The site on this antibiotic biosynthesis monooxygenase from Sinimarinibacterium flocculans posed a problem of mixed chemistry. An antibody Fv had to cover hydrophobic side chains such as M70, F83, V84 and P88 while also accommodating the polar Q80 and the charged R15 and D90. All structures and binding effects here were computed, so none should be taken as an experimental result.

Target sequence: MTTRDYIEWAPFRVRSGVSEAQLLASSAALQEQFVARQAGFRTRELLRSADGQWVDLVRWDSREAAETAMAAVGTSAACQAYFVLLEPSDAAGGVVLFEPVAVYA

Starting Fv: VH: QVQLVQSGAEMKKPGSSVKVSCKASGGTSTFSAIDWVRQAPGQGLEWMGGIFVLLDTTKYAEKFQGRLTITADRATNTAYMELSSLRFEDTAIYYCARVYNRGFMPFFIAYWGQGTLVTVSS VL: DIVMTQSPLSLPVTPGEPASISCRSNQSLLSINGLNYLNWYLQRPGQSPQVLIYFAEYRFPGVPDRFSGSGSGTDFTLKISRVEAEDVGVYYCMQSLQGPYTFGPGTKVDIK

Co-folded model of the target and the binder:
């Protein structure tokens, strides 16, 4: 059996006064300076719904890789610069890790 | 909306222990973190410690080391604090609080439970 | 431990006028990422604390815009541009830079 990707689902809303251009610039810096350098990183997508809900959807090659990356965010200036642009909202829920149970193609 | 509901008031004698529960609802997160803060009558707020619920990783203020145990049951999304060897000065309202965090990075206390009065008297 | 102080400890106010509360730490709360780990809470009489300001300057969702925070490093200020009767209570600053997290002693705001 191949190892299954673990999915990080990180929903958020953008803090009032932050433009999409600011968010995307910070997101690109986060990707280059932190996320792409983490062991086990596979892919990252930044998603937006019609009503202004955003999601960072990240795929990792293991649960341990995702947890290790999340433990390291506190030492990353790029992570913190990105996080300050987000609204601390309970409406979007927190970061959740998912195990894919079935995959269909 | 995150909501924190705590167990009811307790009357305790010196030397005994108290266990306070804190059930979180409304929000879910792999990295949920719950802190405990107390407030003696007429006094300010005192941070006691906290836990990352899923990972069972705890931190304690040195003042409470050896007397305070913080635990969690992720199946019920409930955190607990147990304070042993109670003294009169442990009379306080005990609050649980949900931390806003991203992964293991805590930022600030965002939501508070209603508080649990623990009275220590003979 | 990081020691937090506040002044004044008691602040009588008249509705409609501005108010200002000072908070000071004995160590810088400015992290290497440029954020100040200083937060402000209001505890109204008989209620649990509620967050007003996080990272020194950002209002928590739902907090009225008459509340503002400023400062950096070791010196911080909470301002209320026009005090309302519902603003009565005790205001606490709190550092969340390093454990044990610590609160200031509180500033009691009352109507004159």

H: and L: mark the binder's heavy and light chains, and residues without a prefix belong to the target. Numbering runs sequentially along each chain. Each candidate was made from the running best and compared with it.

The first candidate, L:L35R/L:Y54S, replaced a CDR-L1 leucine lying against V84 and a framework tyrosine lying against P88. The variant showed much poorer predicted binding. No reliable complex emerged, but a charge beside valine and the loss of a ring beside proline could each have spoiled a nonpolar contact.

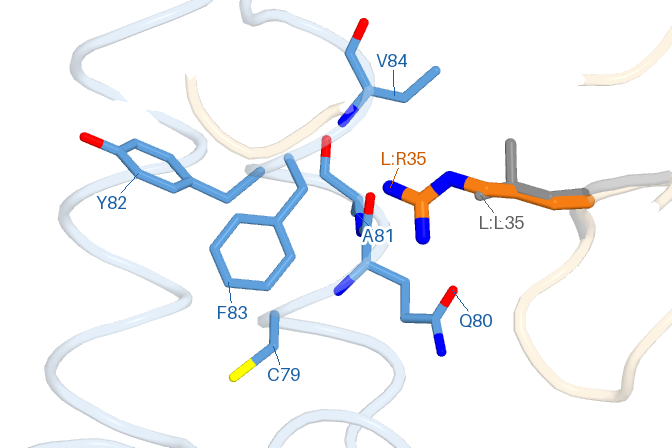
L:L35R overlaid on the earlier pose near Q80, F83 and V84, with the old side chain gray, the new one orange and target residues blue. In every panel, a dashed line is a polar contact in that particular model; the description keeps to bonds found in a majority of the models.

H:M105E/L:Y54N changed the same tyrosine along with a CDR-H3 methionine that reached V73, G74 and Q80. The model marked it as probably a far worse binder. Its placement was uncertain; burying a carboxylate against that helical surface would plausibly be costly, and the tyrosine ring was again missing.

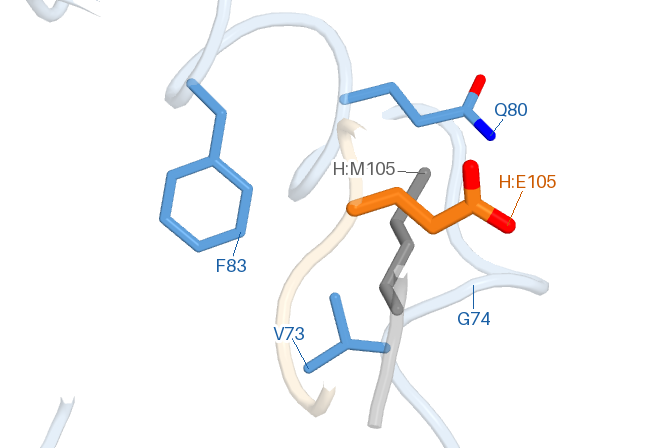
H:M105E beside V73, G74, Q80 and F83.

L:N33I/L:Y37T replaced two CDR-L1 residues that both hydrogen-bonded to Q80. The prediction classed it as affinity-reducing. The geometry could not be trusted, though isoleucine has no polar side-chain group and threonine is much shorter than tyrosine, so Q80 may have lost both partners.

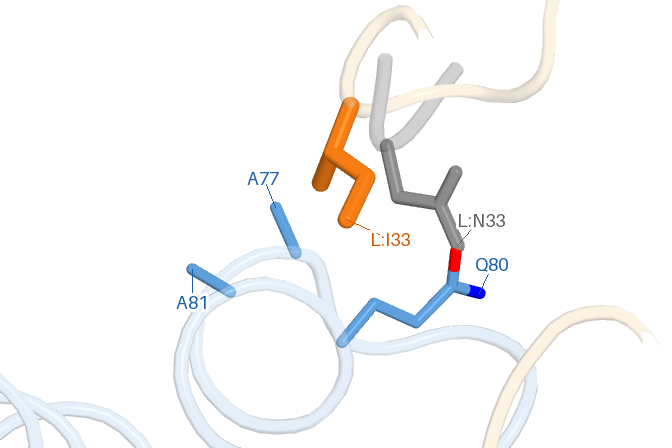
L:N33I beside A77, Q80 and A81.

H:F31I/L:P61F altered a CDR-H1 ring that touched M70, V95 and L97 and a CDR-L2 proline next to E87 and P88. It was expected to lower affinity sharply. With no dependable model, I could only suspect that isoleucine covered too little or that phenylalanine crowded the target loop.

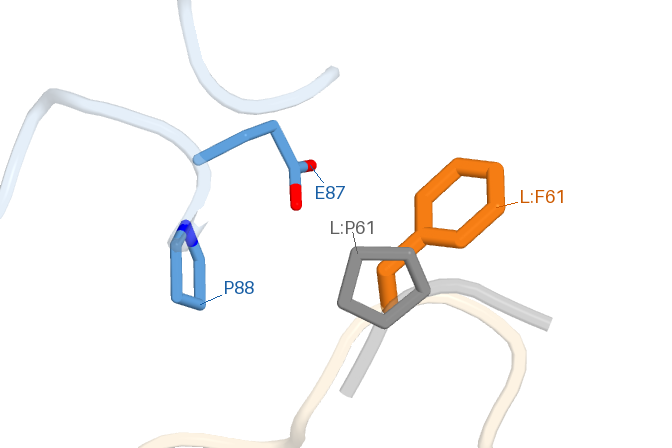
L:P61F beside E87 and P88.

In H:T30S/H:G103P, the CDR-H1 threonine had hydrogen-bonded to the backbone of V95 and L97, and the CDR-H3 glycine had grazed M70. The pair made predicted binding far weaker. The complex was poorly defined. Serine keeps the hydroxyl but loses a methyl, while proline restricts the backbone and may have distorted the loop.

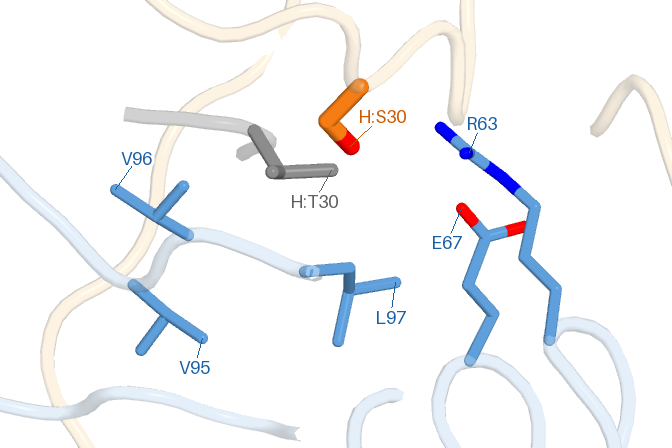
H:T30S near V95, V96 and L97.

L:L35I/L:Y54H returned to the residues facing V84 and P88. This variant showed much poorer binding in the model, with no clear docking arrangement. The changes looked mild, but isoleucine branches closer to the backbone than leucine, and histidine offers a smaller, more polar ring than tyrosine.

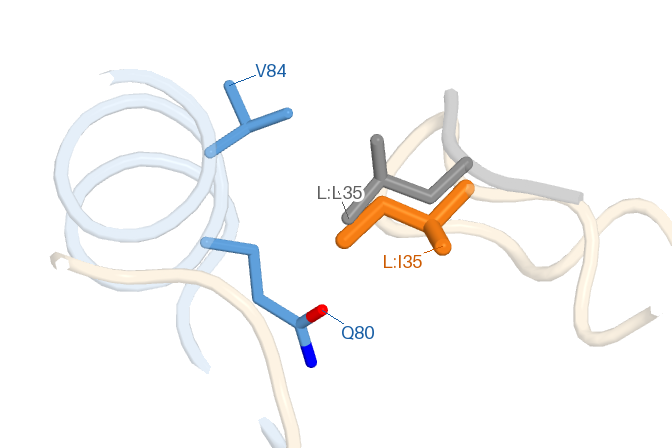
L:L35I overlaid on the earlier pose beside Q80 and V84.

H:G103T/L:Y58W changed the glycine near M70 and a CDR-L2 tyrosine resting against R15 and V84. It was rated as probably a much worse binder. Again the placement was unreliable, leaving both a branched residue in CDR-H3 and the bulkier indole as possible causes.

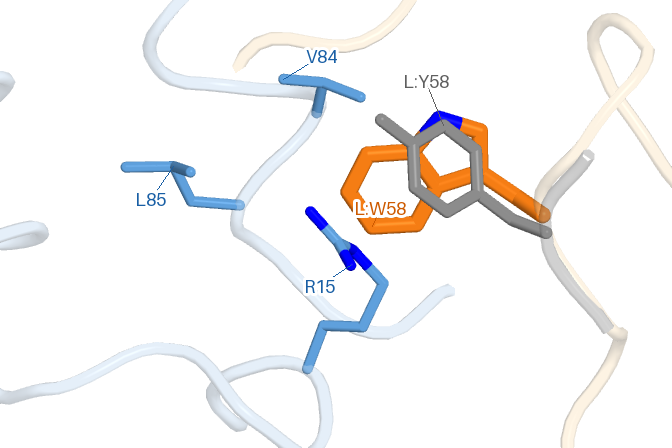
L:Y58W overlaid on the earlier pose beside R15, V84 and L85.

H:F104A/L:N33V removed a CDR-H3 ring lying against M70 and A71 and one of the hydrogen bonds to Q80. The prediction classed it as strongly affinity-enhancing, and it became the running best. The binder shifted: H:A104 made a backbone-to-backbone hydrogen bond with M70 and still touched A71, which H:L55 now reached too. L:V33 nestled against Q80, A81 and V84, while H:S29 and H:T30 gave up their hydrogen bonds to V95. My reading was that alanine let the loop approach the helix and valine suited the largely nonpolar patch, though their contributions could not be separated.

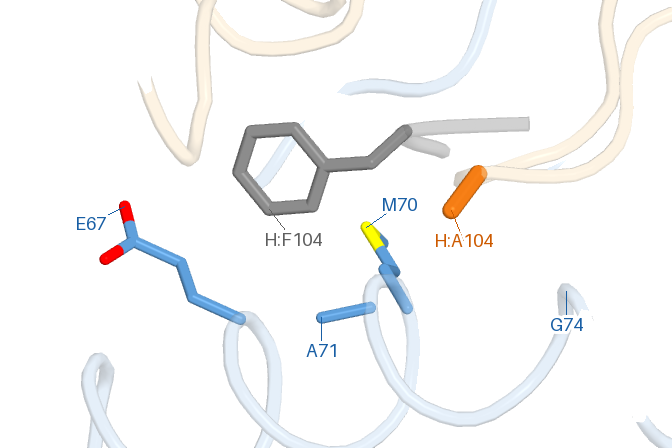
H:F104A beside E67, M70, A71 and G74.

H:R102K/L:V33I/L:Y54F changed the CDR-H3 arginine against F83, the new valine, and the tyrosine that now touched R15 as well as P88. It was expected to reduce affinity greatly. All three replacements kept the same partners, so the contacts did not explain the drop.

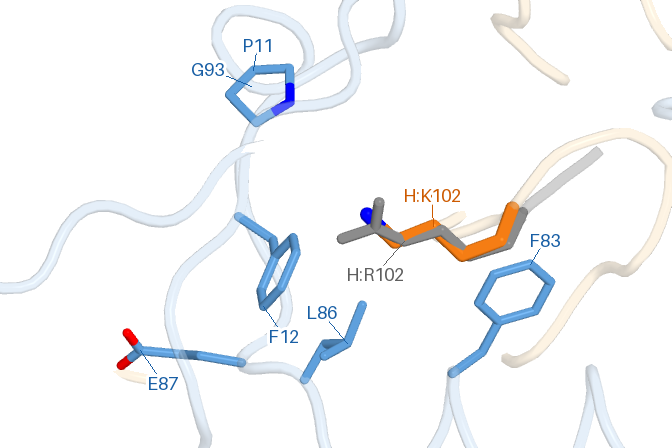
H:R102K near F83, L86 and E87.

H:Y100S/H:F108L/L:S31D replaced two CDR-H3 rings against P88 and a CDR-L1 serine that brushed Q80. It made computed binding far weaker, and the binder could not be placed with confidence. Aromatic faces stack well against proline, so removing two was a plausible cause, although the added charge could also have mattered.

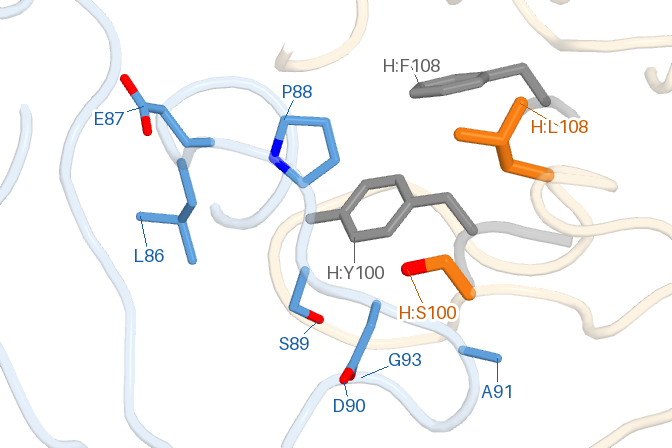
H:Y100S/H:F108L around P88, S89 and D90.

H:R102I/H:F107P changed two CDR-H3 residues that both contacted F83. The variant showed much poorer predicted binding. H:I102 reached F83, L86 and P88, but H:P107 made no lasting contact, and the binder moved. Contacts appeared at S89, D90 and A92, while the H:A104 hydrogen bond, H:F31 against M70 and H:L55 against A71 disappeared. The new loop contacts apparently did not repay the loosened hold on the helix.

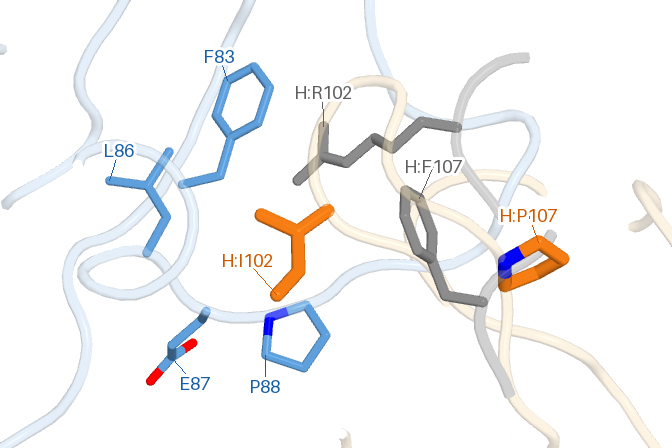
H:R102I/H:F107P near F83, L86 and P88, with the old binder overlaid on the new pose.

H:Y100W/H:F108Y/L:I32F enlarged both rings at P88 and a CDR-L1 residue that had only skimmed Q80. The model judged it probably a far worse binder. Both rings still met P88, L:F32 reached A77, and H:R102 gained a hydrogen bond to the P11 backbone, while L:Y54 lost R15. Crowding was possible, but these contacts hardly accounted for so large a fall.

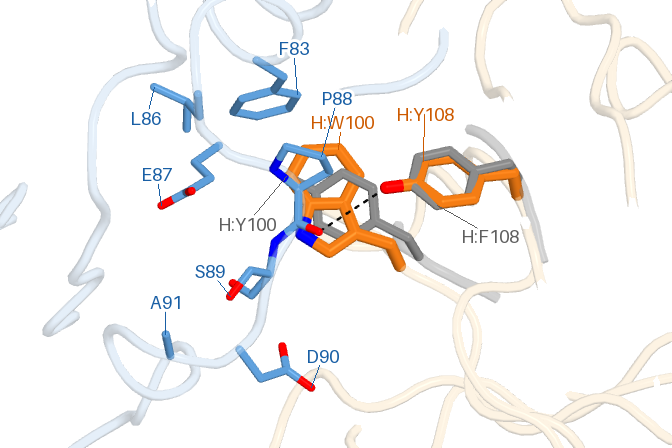
H:Y100W/H:F108Y near F83, P88 and D90.

H:A110L/L:I32E/L:L35V changed a CDR-H3 alanine with no lasting target contact, the isoleucine near Q80 and the leucine against V84. It was classed as affinity-enhancing in the prediction and became the running best. H:L110 reached S89 and D90, L:V35 kept V84, and L:E32 only grazed A77. Leucine's added reach was the most visible gain, though no candidate tested it alone.

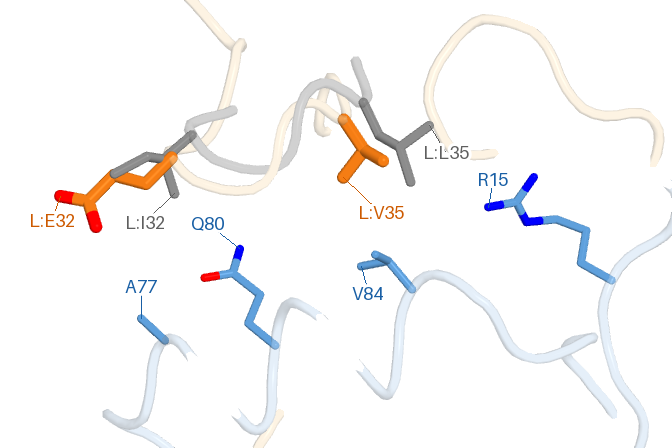
L:L35V/L:I32E near A77, Q80 and V84.

H:F107I/H:L110Y replaced the ring against F83 and the new leucine at S89 and D90. It was expected to lower affinity. H:Y110 hydrogen-bonded to D90, but H:I107 scarcely reached F83. H:M105 traded V73 for F83, L:V33 traded V84 for A77, and H:Y111 no longer lay against D90. The extra hydrogen bond seemingly could not offset the disturbed packing.

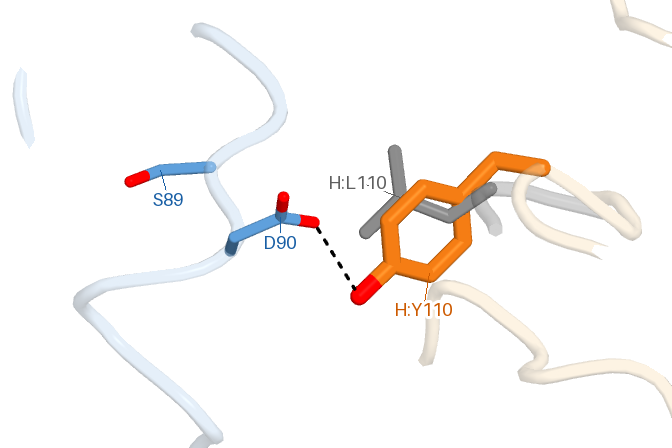
H:L110Y beside S89 and D90.

H:N101S/L:Y58S shortened a CDR-H3 asparagine in faint contact with A92 and G93 and the tyrosine that now both lay against R15 and hydrogen-bonded to it. Predicted binding was about the same, and the running best stayed. H:S101 had no steady partner, L:S58 kept a hydrogen bond to R15, and H:M105 gained C79. A hydroxyl may have been enough at this position.

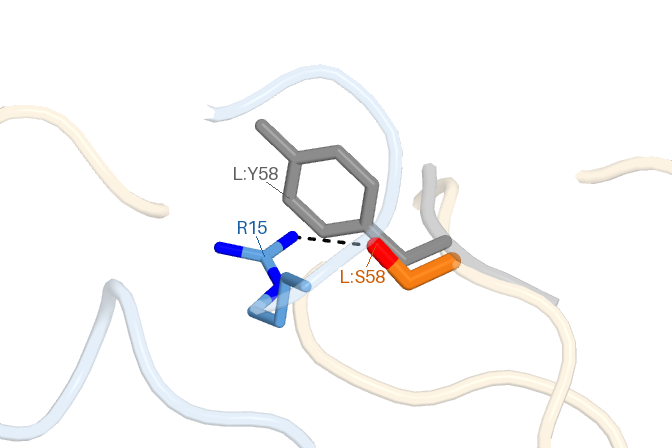
L:Y58S beside R15.

H:G103F/H:P106F put rings in place of the glycine near M70 and a CDR-H3 proline with no stable target contact. The variant showed better predicted binding and became the running best. H:F103 covered M70, V73 and V95, H:R98 gained a salt bridge to D90, and H:Y100 reached S89. The ring probably filled a hydrophobic space that proline or threonine would have been too small to span. H:F106 still had no steady target partner, but may have reshaped the loop.

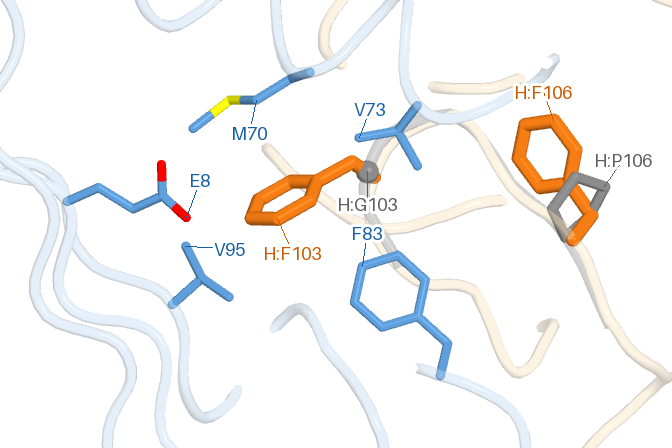
H:G103F/H:P106F with M70, V73, F83 and V95.

H:L54I/H:Y111H changed a CDR-H2 leucine against E67 and a CDR-H3 tyrosine that both touched and hydrogen-bonded to D90. It came out as probably a much worse binder. H:I54 made only glancing contacts, and H:H111 kept the hydrogen bond without the packing. H:L55 gained E67 and M70, and H:R98 bonded to the D90 backbone, but H:F31 lost M70, V95 and L97. That hydrophobic loss seemed the likeliest cost.

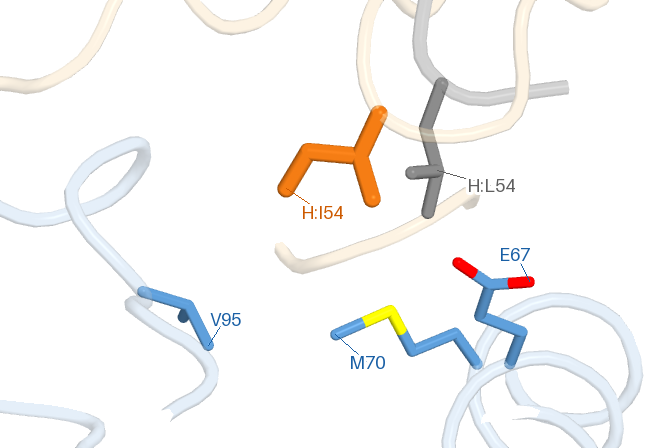
H:L54I near E67, M70 and V95.

The best design overall carried H:G103F/H:F104A/H:P106F/H:A110L/L:I32E/L:N33V/L:L35V. It had a confidently modelled interface and far better predicted binding than the start.

Final Fv: VH: QVQLVQSGAEMKKPGSSVKVSCKASGGTSTFSAIDWVRQAPGQGLEWMGGIFVLLDTTKYAEKFQGRLTITADRATNTAYMELSSLRFEDTAIYYCARVYNRFAMFFFILYWGQGTLVTVSS VL: DIVMTQSPLSLPVTPGEPASISCRSNQSLLSEVGVNYLNWYLQRPGQSPQVLIYFAEYRFPGVPDRFSGSGSGTDFTLKISRVEAEDVGVYYCMQSLQGPYTFGPGTKVDIK

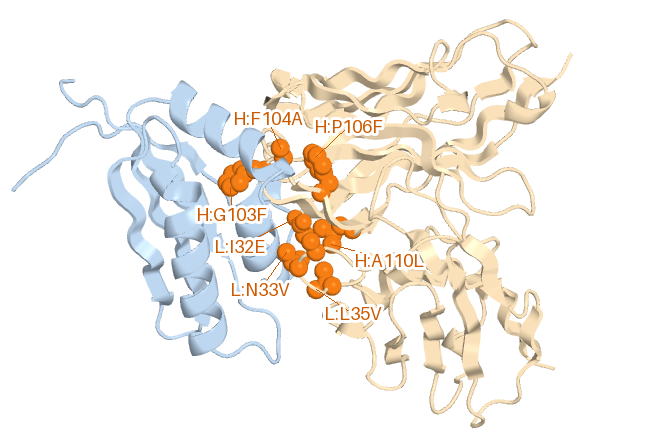
The whole final complex, with the target pale blue, the binder pale orange and side chains differing from the start as orange spheres.

Since the substitutions always came in groups, the lessons for single positions remained inferences. Around M70, V73 and V95, the predictions favored aromatic rings at H:31 and H:103, with a small H:A104 letting the backbone approach M70 and H:M105 lying along the helical surface. They favored H:R102 and H:F107 against F83, and compact valines at L:33 and L:35 against V84. P88 was best served by the original rings of H:Y100, H:F108 and L:Y54.

The polar contacts in the favored design were L:Y37 to Q80, a hydroxyl at L:58 to R15, and H:R98 and H:Y111 to D90, with H:L110 alongside. The predictions disfavored combinations that put charge on the nonpolar helical patches, changed the rings around P88, removed the ring at H:107, or placed proline at H:103. Above all, they disfavored gaining a hydrogen bond or a loop contact at the expense of the packing around M70 and F83.